# Side-chain replacements in an antibody Fv modelled against ferredoxin

The target was ferredoxin from Candidatus Woesearchaeota.

Target sequence: MSDKIVDEKFAKWNGIDRLKIKWNPKIDTDKCIGCGMCVTSCGRDVFRFNYESRKAVVQKPYNCLVGCTSCESWCVAKAISFPDKEYVRDIIKKDGLAAKSVQEVNSNKSKYEVEK

Starting Fv, numbered sequentially along each chain: VH: DVQLQESGPSLVKPSQTLSLTCSVTGDSITSGFWSWIRKFPGNRLEYMGYVASSGRTYYNPSLKSRISITRDTSKNQYYLDLNSVTTEDTATYYCANDGFDYWGQGTLVTVSA VL: DIVLTQSPATLSVTPGNSVSLSCRASQSVYVHLHWYQQKSHESPRLLIKFASILESGIPSRFSGSGSGTDFTLSINSVETEDFGMYFCQQDPYLPETFGGGTKLEIK

All structures and binding effects described here were predicted by computation, and none was measured.

## The first loops of VL and VH

The first mutant carried VL H32Q. The histidine had hydrogen-bonded to the backbone of target V58 and Q59 and rested against P61. Predicted affinity decreased relative to the starting design, which remained the baseline. Glutamine kept the hydrogen bonds but lost P61, suggesting that the ring supplied useful packing in this pose. VL D91 and P92 also lost contact with target K26.

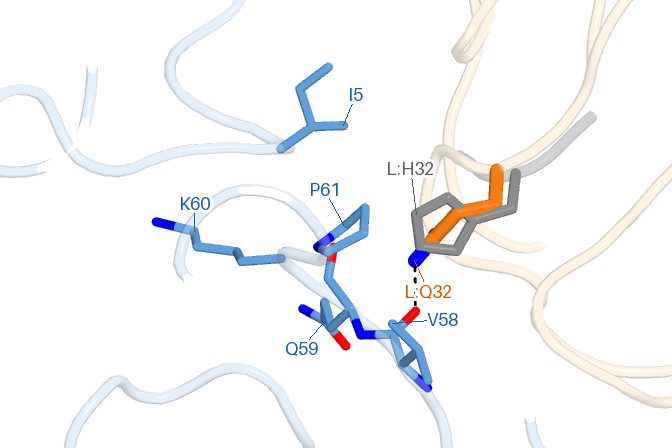
VL H32Q beside target V58, Q59 and P61, with the old side chain in gray, the new one in orange and target residues in blue. Here and below, any dashes link polar atoms that lie close in one sampled model; some don't hold up in repeat predictions, and the text doesn't count them.

VH S31T altered a serine with no lasting target contact. Predicted binding was essentially unchanged, and serine was retained. Threonine only grazed target D90. The same VL contacts with K26 disappeared again, so their loss probably did not explain the previous result.

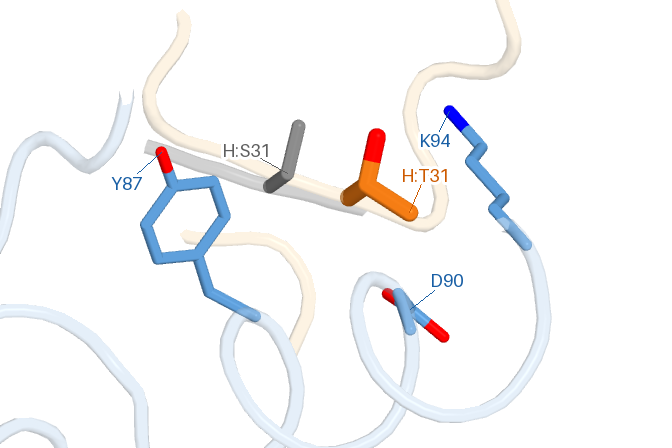
VH S31T near target Y87, D90 and K94.

## Replacements across the binding loops

The next mutant combined VH F33W, VL V31R and VL P92F. The original residues had packed against target P83, K4, and K26 and V58, respectively, and the proline also shared a backbone hydrogen bond with I27. Computed binding went down sharply, and no reliable complex emerged. Three larger side chains may have crowded the interface, with arginine additionally facing the like charge of K4.

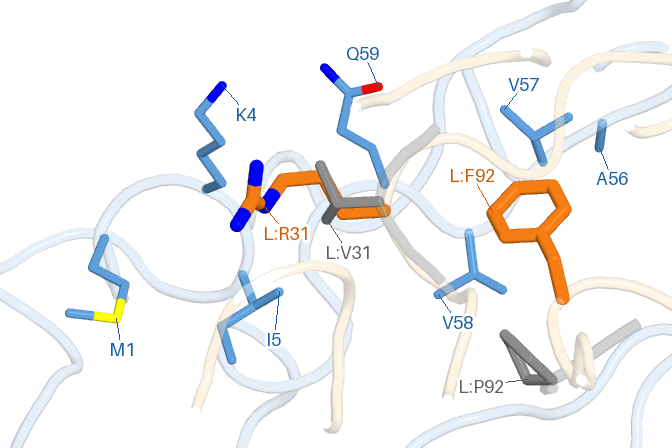
VL P92F and V31R laid onto the earlier pose, near target K4, V57 and V58.

VH F33L was paired with VH Y58V, replacing the ring on target P83 and a tyrosine without a stable partner. This mutant scored far below the baseline and could not be placed with confidence. Aromatic rings stack well on proline, so losing the phenylalanine was a plausible cause, though it was not tested alone.

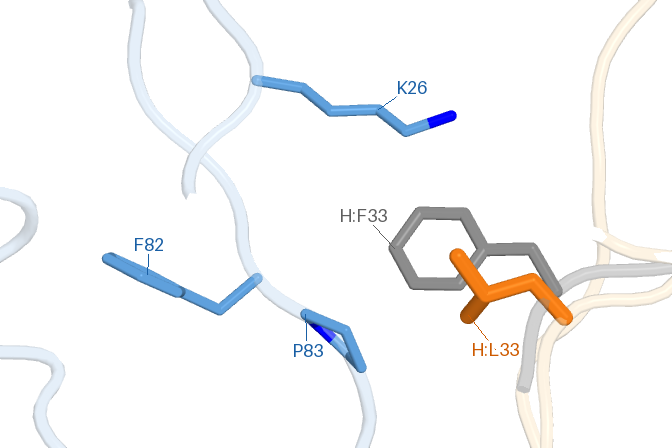
VH F33L laid onto the earlier pose, near target K26, F82 and P83.

VH S53Y, VH D101L and VL F50E followed. The serine and aspartate had only brushed target D84 and K22, respectively, whereas the phenylalanine lay against I5 and Y62. Predicted binding was greatly reduced, leaving the pose unresolved. Placing a charge on that hydrophobic patch could have been costly, as could either VH replacement.

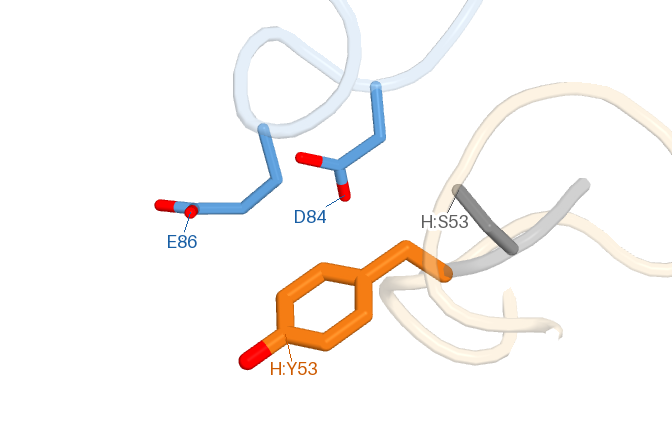
VH S53Y near target D84 and E86.

Another mutant joined VH S31D, VL F50W and VL L94E. Besides the uncommitted serine and the ring on target I5 and Y62, this changed a leucine that packed along K26, I27 and D28 and hydrogen-bonded to I27 backbone to backbone. Predicted affinity decreased steeply, without a dependable pose. Both new carboxylates may have been repelled by nearby target acids, such as D28 and D90.

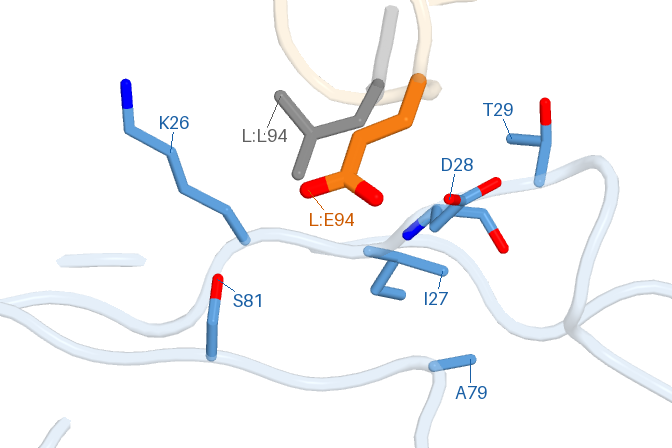
VL L94E laid onto the earlier pose, near target K26, I27, D28 and T29.

VH S53D and S54N replaced two serines beside target D84, the first barely reaching it and the second making a backbone hydrogen bond. Computed binding again fell far below the baseline, and the binding mode was uncertain. Repulsion between the new aspartate and D84 offered one explanation.

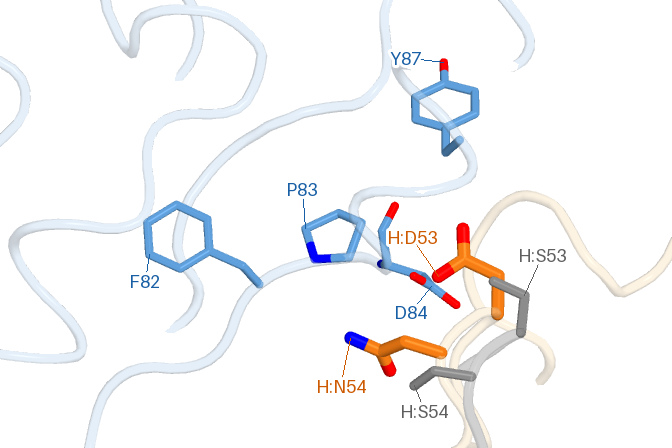
VH S53D and S54N laid onto the earlier pose, near target F82, P83 and D84.

VH S54N was then combined with VL Y93K. Alongside the serine bonded to target D84, this removed a tyrosine that packed on T29 and V57 and hydrogen-bonded to the V58 backbone. Predicted binding was reduced, and no trustworthy pose was obtained. Lysine probably substituted poorly for the broad ring, although VH S54N, common to both mutants, could also have contributed. None of these combinations was kept.

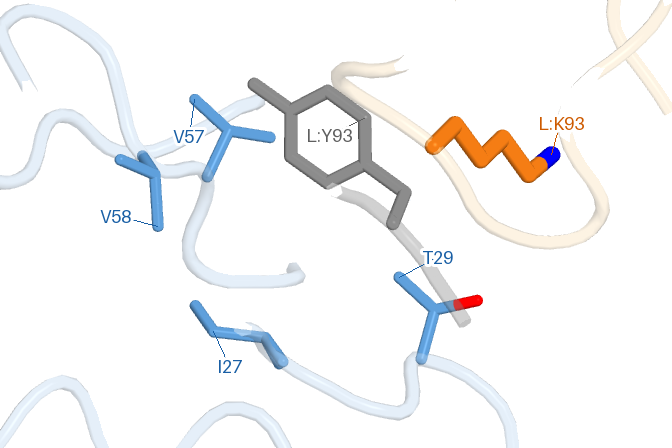
VL Y93K near target T29, V57 and V58.

## The third loop of VL and its partners

VL L94P, made alone, replaced the leucine lying along target K26 to D28 and bonded to the I27 backbone. Predicted affinity increased, and this mutant became the baseline. Proline packed on T29 and the Fv shifted. VH F33 gained target S81, VH Y50 met K26, and VH R56 hydrogen-bonded to the I80 backbone, while the bond from VH S54 to D84 was lost. An unfavorable approach of VL D1 to target D30 also disappeared. Proline cannot donate a backbone hydrogen bond, so it may have released the loop from I27 and allowed VH to engage more fully.

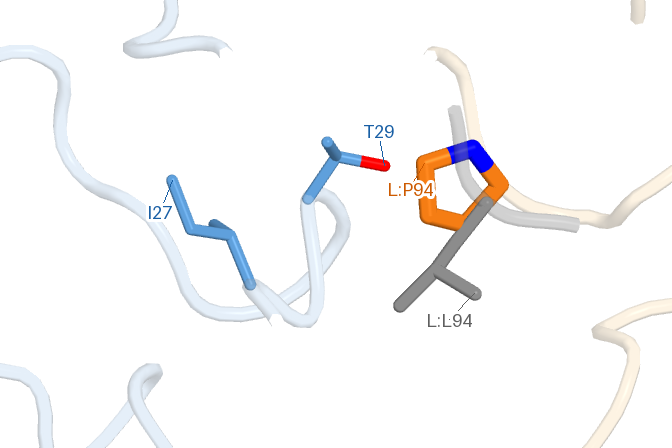
VL L94P near target I27 and T29, with the old binder laid onto the new pose.

The next mutant carried VH D101E, VL P92T and VL P94L. In the baseline, the aspartate formed a salt bridge with target K22, VL P92 skimmed V57 and V58, and VL P94 rested on T29. It scored about level with the baseline and was not adopted. Glutamate preserved the salt bridge, threonine packed on V57, and leucine contacted D28 with a backbone hydrogen bond to T29. Proline thus seemed dispensable in this combination, where leucine did not resume its bond to I27.

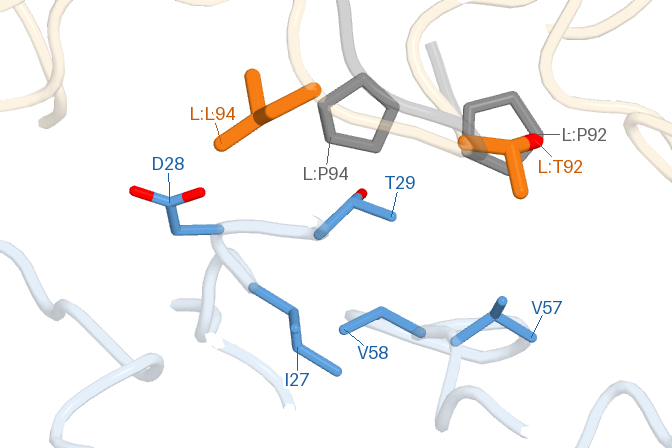
VL P94L and P92T near target D28, T29 and V57.

VL P94V exchanged only the proline on target T29. Computed binding went down, so proline stayed. Valine restored the backbone bond to I27 and the pose moved again, returning VL D1 to the vicinity of D30 and removing the contacts of VH Y50, R56 and Y58 with target K26, I80 and D28. This supported the inference that position 94 acted through the placement of the whole Fv.

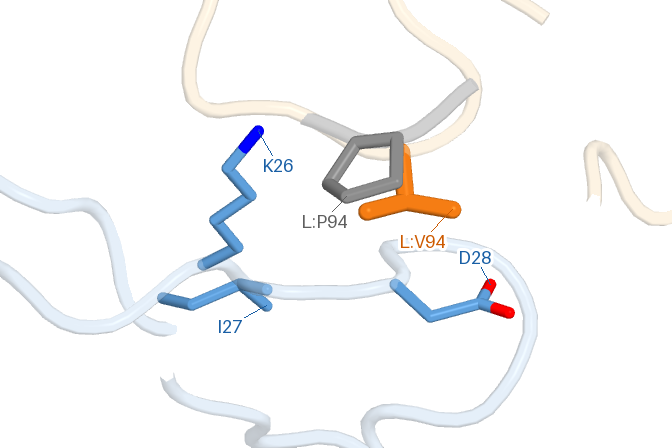
VL P94V near target K26, I27 and D28, with the old binder laid onto the new pose.

VH S28R and VL P92L replaced a serine with no regular partner and the proline at the edge of target V57 and V58. Predicted binding was improved, and both were carried forward. Arginine formed a salt bridge with target D90, and leucine packed on V57 and Q59. VH S53 also settled against F82, P83 and D84, although VL H32 lost P61. Charge pairing and added nonpolar contact could each have helped, but their effects were not separated.

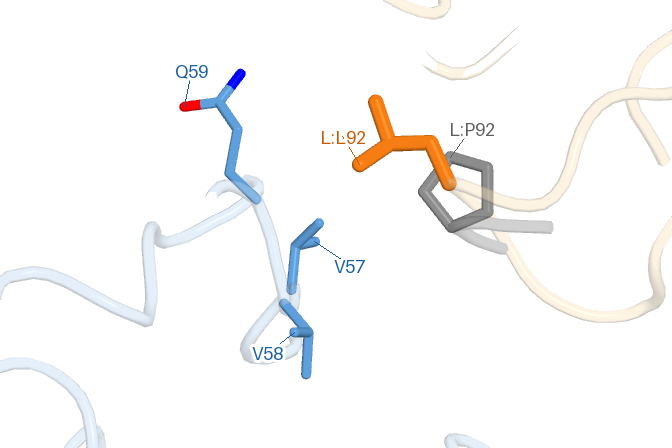
VL P92L beside target V57, V58 and Q59.

## The flanking loops and the second loop of VH

VH S31N, VL V31K and VL H32Y were introduced together. The serine had lightly touched target P83, D84 and Y87, the valine packed on K4, and the histidine contacted Q59 and its backbone. Predicted affinity decreased markedly, no credible pose was found, and the baseline stood. As with the earlier arginine, a positive charge facing K4 was suspect, though the bulkier tyrosine might also have interfered.

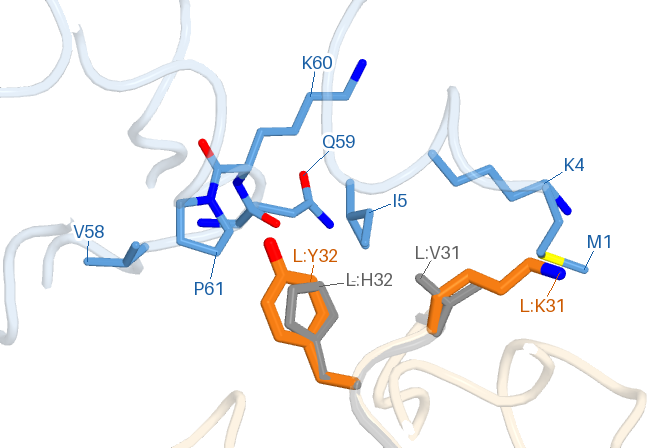
VL H32Y and V31K laid onto the earlier pose, near target K4, Q59 and P61.

VH Y50H and R56L changed the tyrosine on target K26 and an arginine that paired with E72 and hydrogen-bonded to the I80 backbone. The mutant scored far below the baseline, lacked a reliable pose and was discarded. Leucine could make neither polar interaction and histidine offered a smaller ring, so two neighboring supports may have weakened at once.

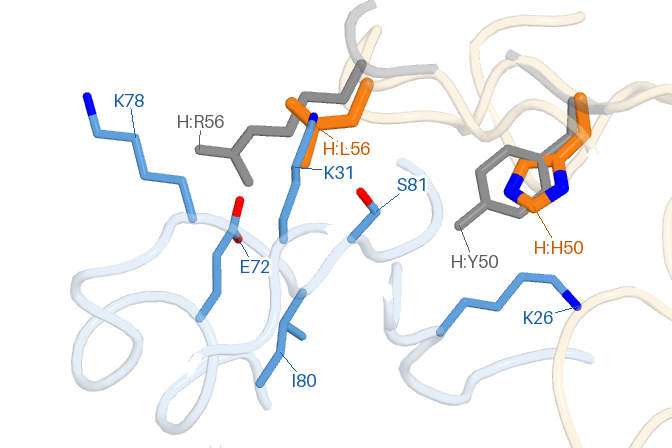
VH R56L and Y50H laid onto the earlier pose, near target K26, E72 and I80.

The following mutant comprised VH I29V, T30G and S54R. The isoleucine had no persistent target contact, while the threonine and serine grazed D84 and S81, respectively. Computed binding went up, and all three entered the baseline. Arginine formed a salt bridge with target E72, whereas valine and glycine added no contacts. The new charge pair was the likeliest reason, although the other replacements could have altered loop shape.

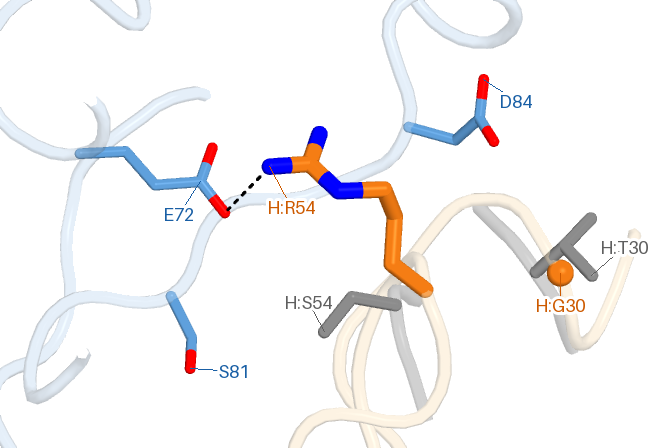
VH T30G and S54R near target E72, S81 and D84.

VH R28S and F33Y replaced the arginine paired with target D90 and the phenylalanine now packed among K26, S81, F82 and P83. Predicted binding was effectively unchanged, and neither was kept. The salt bridge vanished, but tyrosine retained the packing and added hydrogen bonds to the backbone of N24, K26, S81 and F82. A gain and a loss may have cancelled, or both may have been small.

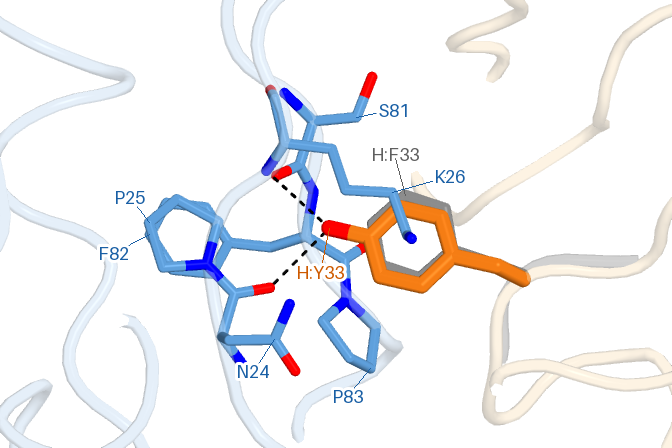
VH F33Y among target N24, K26, S81, F82 and P83.

VH R56Q and VL H32M altered the arginine engaging target E72 and I80 and the histidine bonded to the Q59 backbone. Computed binding held roughly steady, leaving the baseline in place. Glutamine barely reached E72 and S81, while methionine packed on I5, Q59 and P61. That packing may have compensated, and VH R54 may have made a second arginine at E72 less necessary.

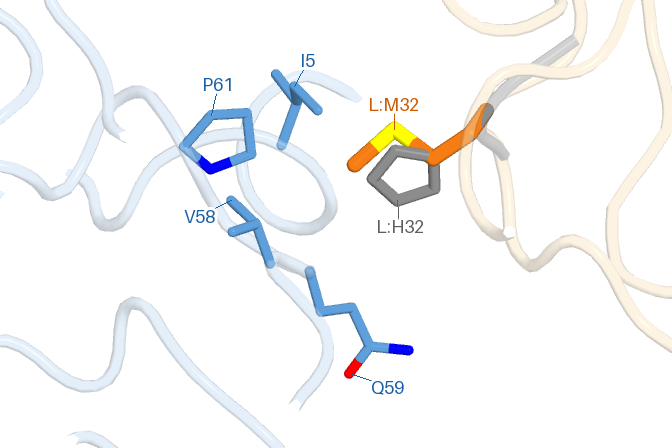
VL H32M near target I5, Q59 and P61.

VH S31I replaced a serine that by now packed on target Y87 and shared a backbone hydrogen bond with D84. Predicted affinity stayed about the same, and serine was retained. Isoleucine kept the bond and contacted D84, E86 and Y87, while VH S53 lost its packing on P83. Extra hydrocarbon apparently offered little on this acidic surface.

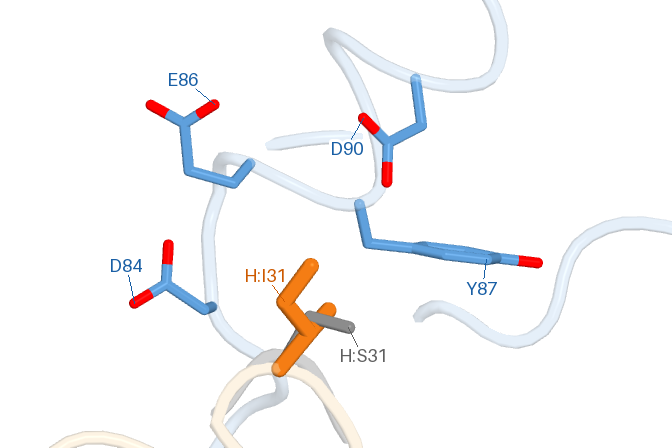
VH S31I near target D84, E86 and Y87.

## The resulting interface

The best design contained VH S28R, I29V, T30G and S54R with VL P92L and L94P. It scored far above the starting Fv, and its interface was predicted with confidence.

Final sequence: VH: DVQLQESGPSLVKPSQTLSLTCSVTGDRVGSGFWSWIRKFPGNRLEYMGYVASRGRTYYNPSLKSRISITRDTSKNQYYLDLNSVTTEDTATYYCANDGFDYWGQGTLVTVSA VL: DIVLTQSPATLSVTPGNSVSLSCRASQSVYVHLHWYQQKSHESPRLLIKFASILESGIPSRFSGSGSGTDFTLSINSVETEDFGMYFCQQDLYPPETFGGGTKLEIK

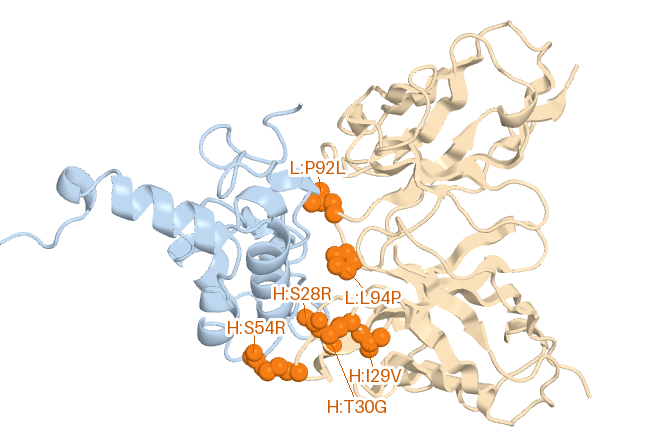
The final complex, with the target in pale blue, the binder in pale orange and side chains that differ from the start as orange spheres.

The predictions favored complementary charges around a packed center. Arginines at VH 54 and 56 faced target E72, and another at VH 28 faced D90, while VH D98 and D101 paired with K26 and K22, respectively. Aromatic rings suited VH 33, against K26 and S81 to P83, and VH 50, against K26. Serines at VH 31 and 53 fitted along F82 to Y87, with little evident reward for enlarging VH 31.

In VL, the models favored proline at 94, the only replacement shown to raise predicted affinity on its own. Leucine at 92 and tyrosine at 93 covered target V57, Y30 and V31 lay against K4, and F50 covered I5 and Y62. Position 32 accommodated histidine or, in one combination, methionine beside Q59.

Predicted binding was reduced by glutamine at VL 32 and valine at VL 94. With less certainty, because the evidence came from combined replacements, the predictions also argued against positive charge facing target K4, acids near D28, D84 or D90, and nonaromatic residues at VH 33, VL 50 and VL 93.